The target is a leucine-rich repeat domain-containing protein from Actinomycetes.

Target sequence: MTPLLAAYPGLREFGVRGGNHLAFPSLVHPGLETLVVESGGLGAEVVRGIAGSELPALERIELWLGTDEYGGDSSPADLAPLLSGEGFPALRSLGLCNSVIEDLLAAAVASAPVVARLDRLDLSMGVLTDEGAAALLDGQPLTHLRELDLEHHYLSEAMAERLTAALAPHGVRVVLDDPQEPEDDGDGDVWRYVSTGE

Starting binder sequence: DSRLVLVFVFLGHEISVDLDDLADVRSRWDDDFDLRVKEARVRVRDGGEEYEIEIRVAVDEEGTRLYIEISVRRLARAR

The two are predicted to dock like this:
Amino acid sequence: MTPLLAAYPGLREFGVRGGNHLAFPSLVHPGLETLVVESGGLGAEVVRGIAGSELPALERIELWLGTDEYGGDSSPADLAPLLSGEGFPALRSLGLCNSVIEDLLAAAVASAPVVARLDRLDLSMGVLTDEGAAALLDGQPLTHLRELDLEHHYLSEAMAERLTAALAPHGVRVVLDDPQEPEDDGDGDVWRYVSTGE
Amino acid sequence: DSRLVLVFVFLGHEISVDLDDLADVRSRWDDDFDLRVKEARVRVRDGGEEYEIEIRVAVDEEGTRLYIEISVRRLARAR
Repeated sequence: MTPLLAAYPGLREFGVRGGNHLAFPSLVHPGLETLVVESGGLGAEVVRGIAGSELPALERIELWLGTDEYGGDSSPADLAPLLSGEGFPALRSLGLCNSVIEDLLAAAVASAPVVARLDRLDLSMGVLTDEGAAALLDGQPLTHLRELDLEHHYLSEAMAERLTAALAPHGVRVVLDDPQEPEDDGDGDVWRYVSTGE
Repeated sequence: DSRLVLVFVFLGHEISVDLDDLADVRSRWDDDFDLRVKEARVRVRDGGEEYEIEIRVAVDEEGTRLYIEISVRRLARAR
């Protein structure tokens, strides 16, 4: 990957989709503004490589983290350099999407230093529940955001109303489309699914 | 002089695709002719199963946008 980006010194947008087995080293690129990495299971090594990148012009990052069934074994700790905002001084939009650990990501984001600089936070397409949403509301203020995207979620109607009431009066667009219902298999087990499994 | 190579791992197999050797195709999107798309297909045999890996690389003329898509499908059992 590193030699590839060096061949494109004017690159502003880089997107990679697919392949649970991609190798993704830390990147150094002076002008890259947008990075999107999508996988059905983005591994911890890949997440750490991305988080350790030196991307001073990066304005938007979007990671589709997926599930452990497809190799997604990352944790919020693997994102710590990204959540601190060090190495990403221009970052304005952060997406941690399509994750089986969306509640844990929400809790980590709730106190992350980088959030003060964002105008868009995206925790969509995963398995976010009232627990993660409550962590967001109990954390640092989000009223400076222009958008909080929580599309495809498992929030109660009451939690959705709490989020809207807390944020919409400040001009924050709260996206709560495509609410999901857990699946009950009759054994008392409850199943929640990310938007894209593969 | 320099060759662009995409390297990834699938089921423990290291796969190298020389991007200079990909077939050039026109964009298939009627509304977006700004991207030049290159495609390759690689077959991998593992554990009695055969897989086809499609690699699609899309880049604009100025080299300001680069997208890589890797998709895998299992082929019908032939043996």

All structures and binding effects described here are predictions, not measurements.

## Step 1: E69D

With E69D, the binder likely ranks alongside the running best, which is still the starting design. E69, on the binder's fifth strand, packs against target R17. The shorter aspartate keeps the negative charge but only grazes that arginine, so this packing seems to contribute little here. The substitution is dropped.

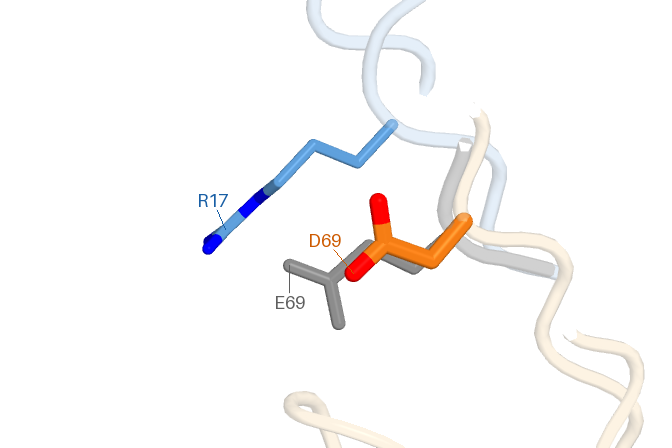
E69D beside target R17, with the old side chain gray, the new one orange and target residues blue. In every panel, a dashed line is a polar contact in that particular model; the text follows the consensus of the predictions, so the two can differ.

## Step 2: L19M+E69Y+I70V

Next comes L19M+E69Y+I70V, which leaves predicted binding about the same. Loop residue M19 packs on target L4, which leucine only brushed, and Y69 still lies against target R17. V70 keeps its backbone hydrogen bond to that arginine but loses contact with target L22, while binder V9 loses its backbone bond to target H21. Gains and losses may cancel, and none of these substitutions is kept.

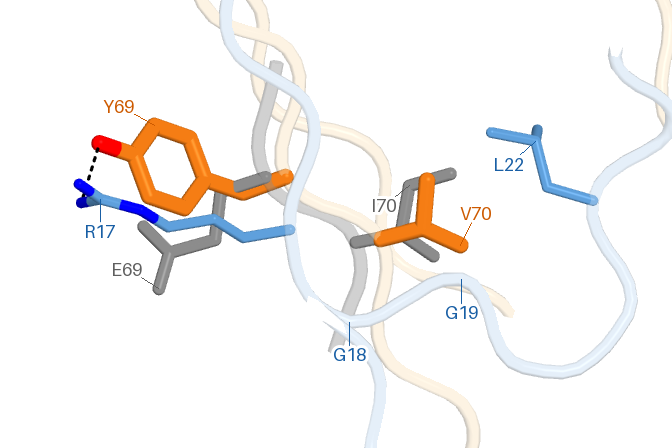
I70V and E69Y with target R17, G18, G19 and L22.

## Step 3: F8L

What F8L produces is tighter predicted binding. On the binder's first strand, F8 packs on target L22, whereas leucine makes only glancing contact with target H21 and L22. The gains appear next door: binder V7 now packs on target A23 and forms a backbone hydrogen bond with it, and binder F10 packs on target H21. Removing the bulky ring may let the strand settle against this target loop. F8L joins the running best.

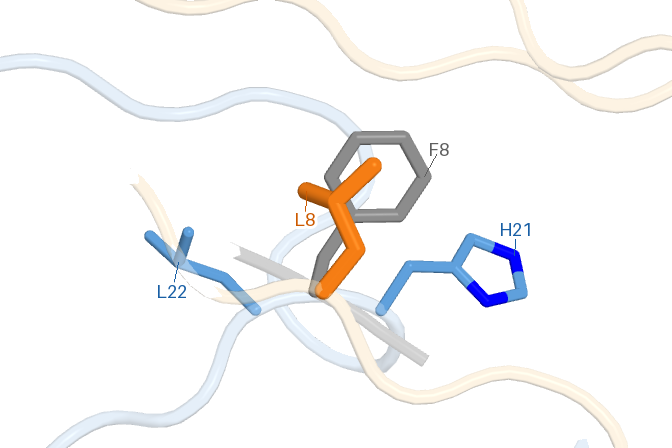
F8L with target H21 and L22.

## Step 4: S2P+L66M+Y67L

Carrying S2P+L66M+Y67L, the binder is expected to bind much like the running best. P2 brushes target T2, where serine had no steady contact. M66, on the fifth strand, takes over leucine's hydrophobic contacts. L67 gives up tyrosine's hydrogen bond and packing with target E13 and rests on target G15 instead. A new salt bridge from binder D30 to target R17 may offset that loss. The set is not kept.

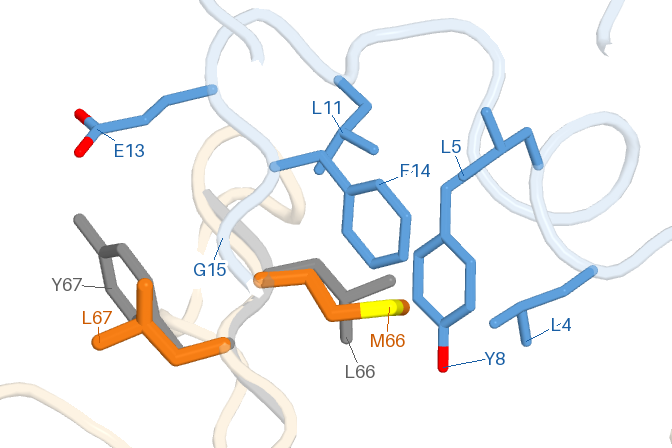
L66M and Y67L with target L4, L5, Y8, L11 and E13 to G15.

## Step 5: L66M

If L66M is introduced alone, the predicted verdict is essentially no change. Both side chains pack into the patch formed by target L4, Y8, L11 and F14, and the backbone stays hydrogen-bonded to target E13 and G15. This greasy site apparently accepts either medium-sized nonpolar residue. The running best retains leucine.

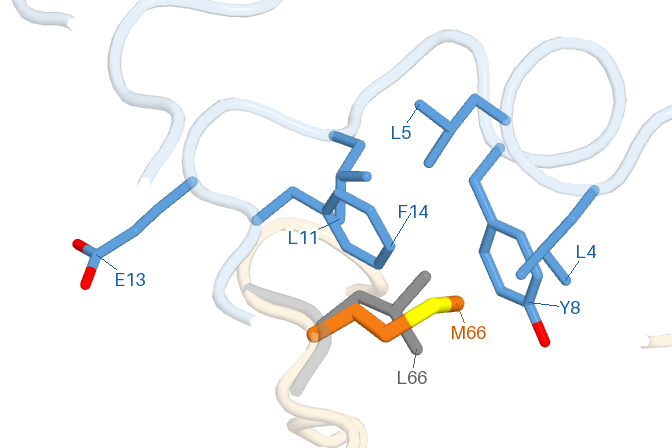
L66M among target L4, L5, Y8, L11, E13 and F14.

## Step 6: L6Q+G63A+R65Y

Following L6Q+G63A+R65Y, predicted affinity falls below that of the running best. On the first strand, polar Q6 leaves target L22 for target M1 and a backbone bond with target T2. Loop residue A63 packs on target Y8 but lacks glycine's backbone bond to target L11. Y65 packs on target E13 as arginine did. Binder V7 also loses its hold on target A23. The lost backbone pairing could explain the decline, though no single substitution can be blamed. All are discarded.

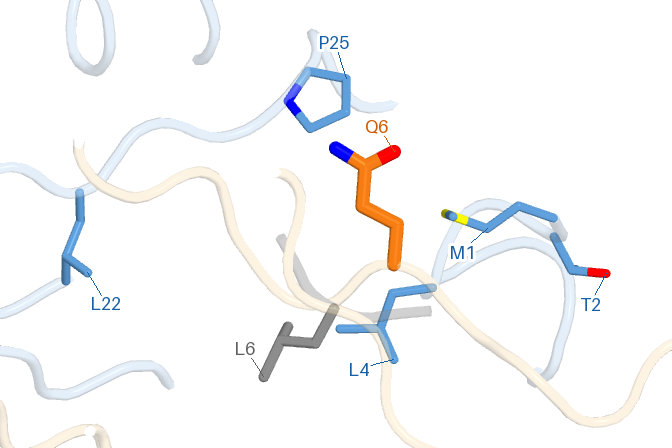
L6Q with target M1, T2, L4, L22 and P25.

## Step 7: G63Y

With G63Y, the binder likely ranks below the running best. Tyrosine packs on target Y8, which binder V59 no longer touches, and the backbone bond from position 63 to target L11 disappears. Binder V7 again lets go of target A23, and a new salt bridge between binder R65 and target E13 does not make up the difference. Since alanine lost the same backbone bond, the loop may need glycine's flexibility or small size. G63 stays.

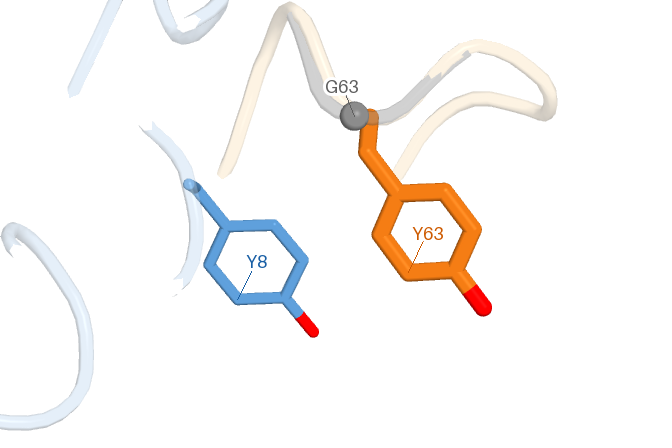
G63Y beside target Y8.

## Step 8: V9K+F10N+L66Y

Consider V9K+F10N+L66Y, which hurts predicted binding severely. On the first strand, K9 loses valine's backbone bond to target H21 and its packing on target A23, and N10 has no steady contact where phenylalanine lay against target H21. Y66 keeps its backbone bonds but no longer packs on target Y8, and the binder shifts on the target. Polar residues on the first strand and a ring at position 66 are both plausible causes. The set is discarded.

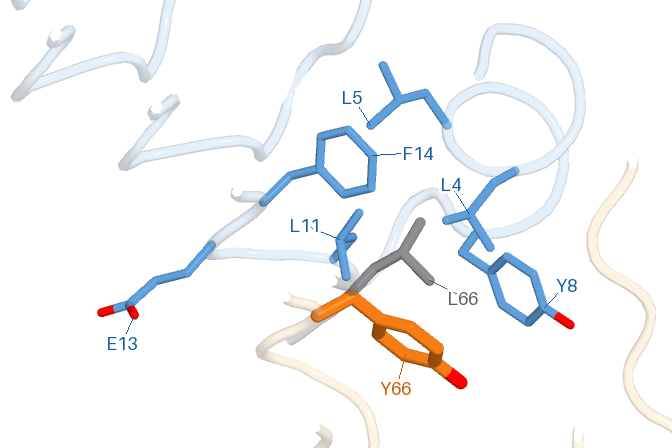
L66Y among target L4, L5, Y8, L11, E13 and F14.

## Step 9: F10V+G63A+I68V

What F10V+G63A+I68V produces is weaker predicted binding. V10 scarcely reaches target H21, and A63 again lacks the backbone bond to target L11. On the fifth strand, V68 keeps its backbone bonds to target G15 and R17 but loses isoleucine's packing on target F14. The binder shifts, and its V7 no longer bonds to target A23. The result echoes the earlier replacements of G63, so it says little about V68 itself. Nothing is carried forward.

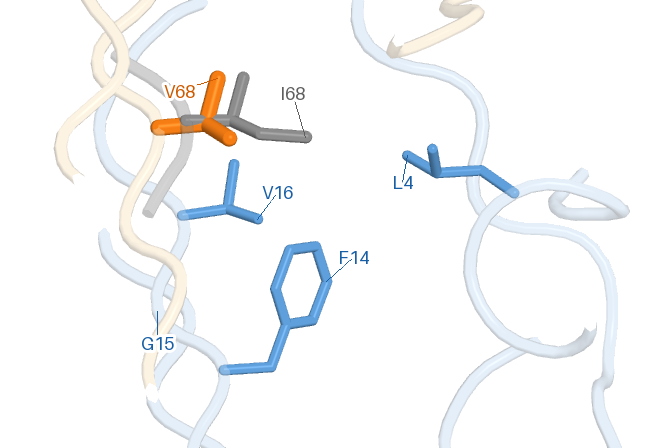
I68V with target L4, F14, G15 and V16.

## Step 10: L19N+R65K+I68F

Carrying L19N+R65K+I68F, the binder is predicted to bind far worse than the running best. N19 loses leucine's light contact with target L4, while K65 still packs on target E13. F68 reaches target L4 and V16 as well as F14, yet binder G63 loses its bond to target L11 and binder I70 leaves target H21. The large ring may prop the interface apart, although its effect is not isolated. The set is dropped.

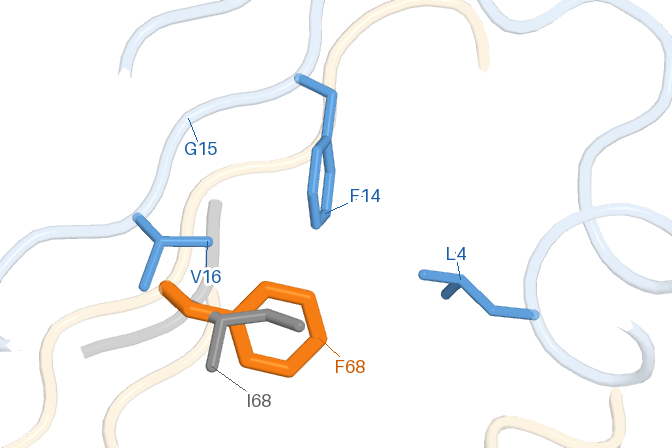
I68F with target L4, F14, G15 and V16.

## Step 11: V7I+R65E+Y67F

If V7I+R65E+Y67F is introduced, the computed verdict is little change. I7 preserves valine's packing and backbone bond with target A23 and also reaches target M1. E65 puts a negative charge near target E13, and F67 packs on that glutamate without tyrosine's hydrogen bond. Either these apparent drawbacks are mild or the added packing balances them. The running best is unchanged.

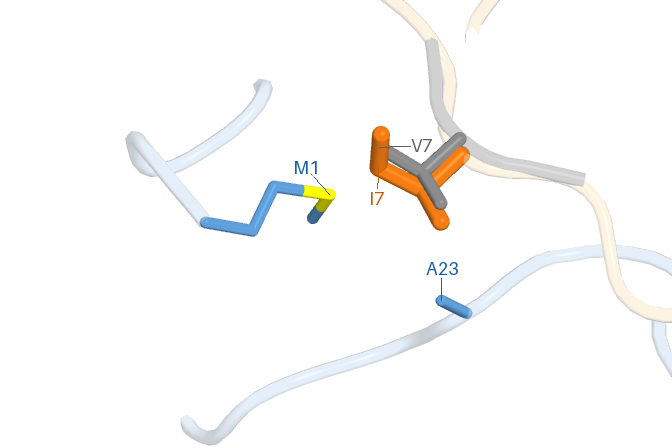
V7I with target M1 and A23.

## Step 12: L4P+L66M+I68V

Following L4P+L66M+I68V, predicted affinity rises far above that of the running best. In the binder's N-terminal loop, P4 packs on target A7 and Y8, where leucine touched only A7. Binder S2 now packs on target A6 and A7, and binder V5 gains a backbone bond to target L4, though binder L6 leaves target L22. M66 keeps leucine's contacts, and V68 packs on target V16 as well as F14.

Proline's rigidity may hold the loop against the target's N-terminal helix, while valine may fit the strand pairing more snugly. L66M was neutral alone, which points toward the other substitutions or the combination. All three are carried forward.

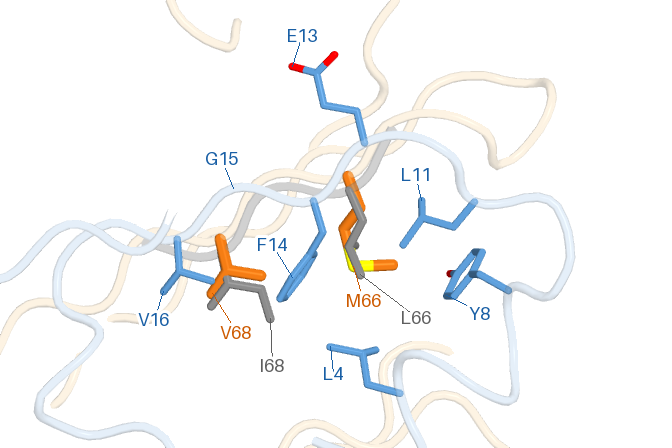
L66M and I68V with target L4, Y8, L11 and E13 to V16.

## Step 13: L6E+R65S+V68N

With L6E+R65S+V68N, the binder likely ranks far below the running best. It cannot be placed on the target with confidence, so its new contacts are unknown. Beforehand, binder L6 packs on target L4, binder V68 packs on target F14 and V16, and binder R65 only skims target L11 and E13. Burying charged or polar groups at the hydrophobic sites is probably costly. The set is discarded.

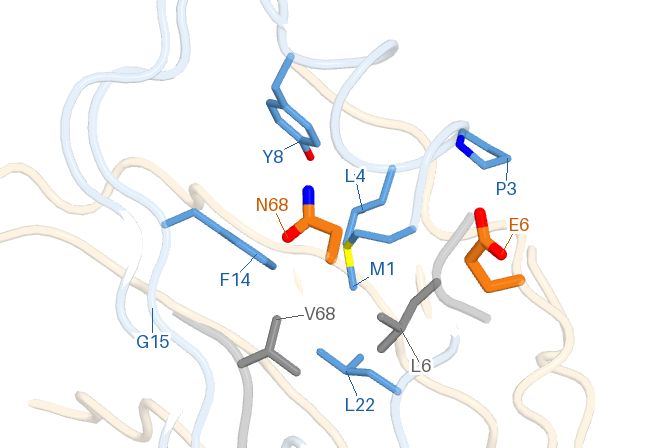
V68N and L6E, laid onto the earlier design's pose, with target M1, P3, L4, Y8, F14, G15 and L22.

## Step 14: L6Y+V7E+F10L

Now take L6Y+V7E+F10L, which greatly hurts predicted binding. Y6 still packs on target L4, and L10 on target H21. E7, however, abandons target A23 for packing on target P3 and a backbone bond with target M1. Binder S2 and V5 lose the contacts gained in step 12. A charge at position 7 or extra bulk at position 6 may displace the binder's N-terminal segment. None is kept.

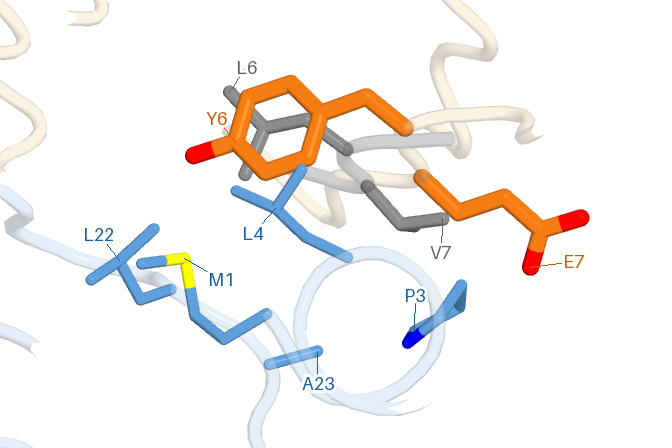
V7E and L6Y with target M1, P3, L4, L22 and A23.

## Step 15: V7L+M66W+I70D

What V7L+M66W+I70D produces is much weaker predicted binding. The substituted positions show little reason for it: L7 still holds target A23, W66 touches the same residues as methionine, and D70 keeps its contacts with target R17 and H21 while adding G18. Elsewhere, binder S2 leaves target A6 and A7, and binder V59 leaves target Y8. Tryptophan may crowd the patch, or aspartate may be costly to shield from water. The set is dropped.

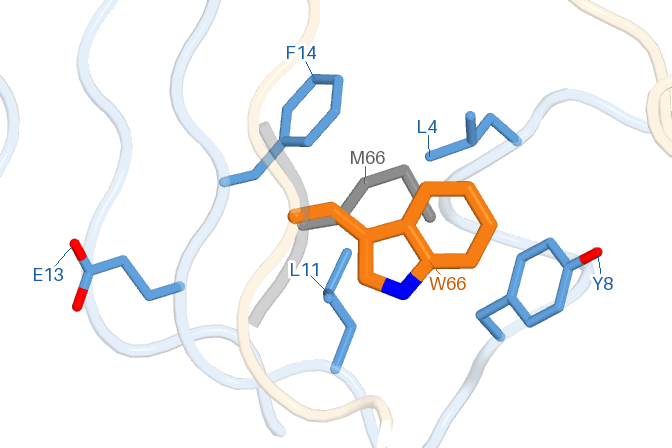
M66W among target L4, Y8, L11, E13 and F14.

## Step 16: Y67L

Carrying Y67L, the binder is predicted to bind worse than the running best. Leucine loses tyrosine's hydrogen bond and packing with target E13 and only grazes target G15. Binder R65 forms a salt bridge to target E13, but binder E69 loses its own to target R17, and binder I70 and V72 leave target H21. Tyrosine may help seat the strand. Its value seems to depend on context, since the same substitution was tolerated within step 4. Y67 stays.

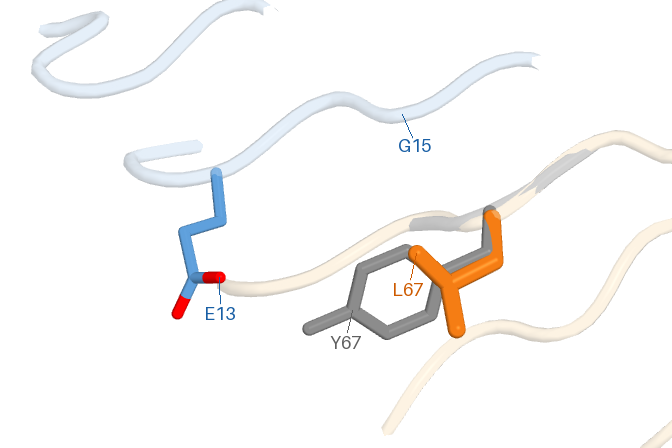
Y67L with target E13 and G15.

## What the predictions favor

The best design overall is that of step 12, carrying L4P+F8L+L66M+I68V. It has a confidently modelled interface and is predicted to bind far better than the starting design.

Final binder sequence: DSRPVLVLVFLGHEISVDLDDLADVRSRWDDDFDLRVKEARVRVRDGGEEYEIEIRVAVDEEGTRMYVEISVRRLARAR

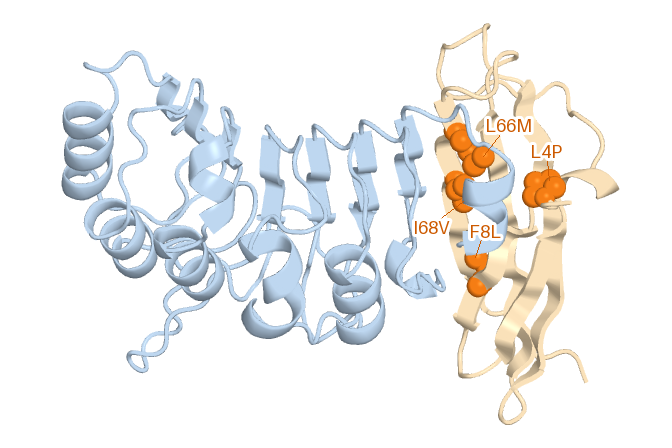
The final complex, with the target pale blue, the binder pale orange and side chains that differ from the start as orange spheres.

The predictions favor a binder whose fifth strand and preceding loop pair, backbone to backbone, with target L11 through R17. That pairing is best served by glycine at binder position 63, leucine or methionine at 66 for the target's L4, Y8, L11 and F14 patch, and valine or isoleucine at 68, with valine in the best design. Tyrosine at 67 suits target E13, and isoleucine at 70 rests on target H21. Positions 65 and 69 appear more forgiving.

On the binder's first strand, the models prefer nonpolar residues at 6, 7, 9 and 10, with the backbones of 7 and 9 bonded to target A23 and H21. Leucine does better than phenylalanine at 8. Proline at 4, against target A7 and Y8, belongs to the most successful combination.

The changes to avoid are replacing G63, putting aromatic rings at 66 or 68, and placing polar or charged residues at the nonpolar interface positions. Apart from G63Y, these warnings rest on combined substitutions and are less certain. Extra side-chain contacts do not reliably improve predicted binding, especially when backbone pairing is lost along the way.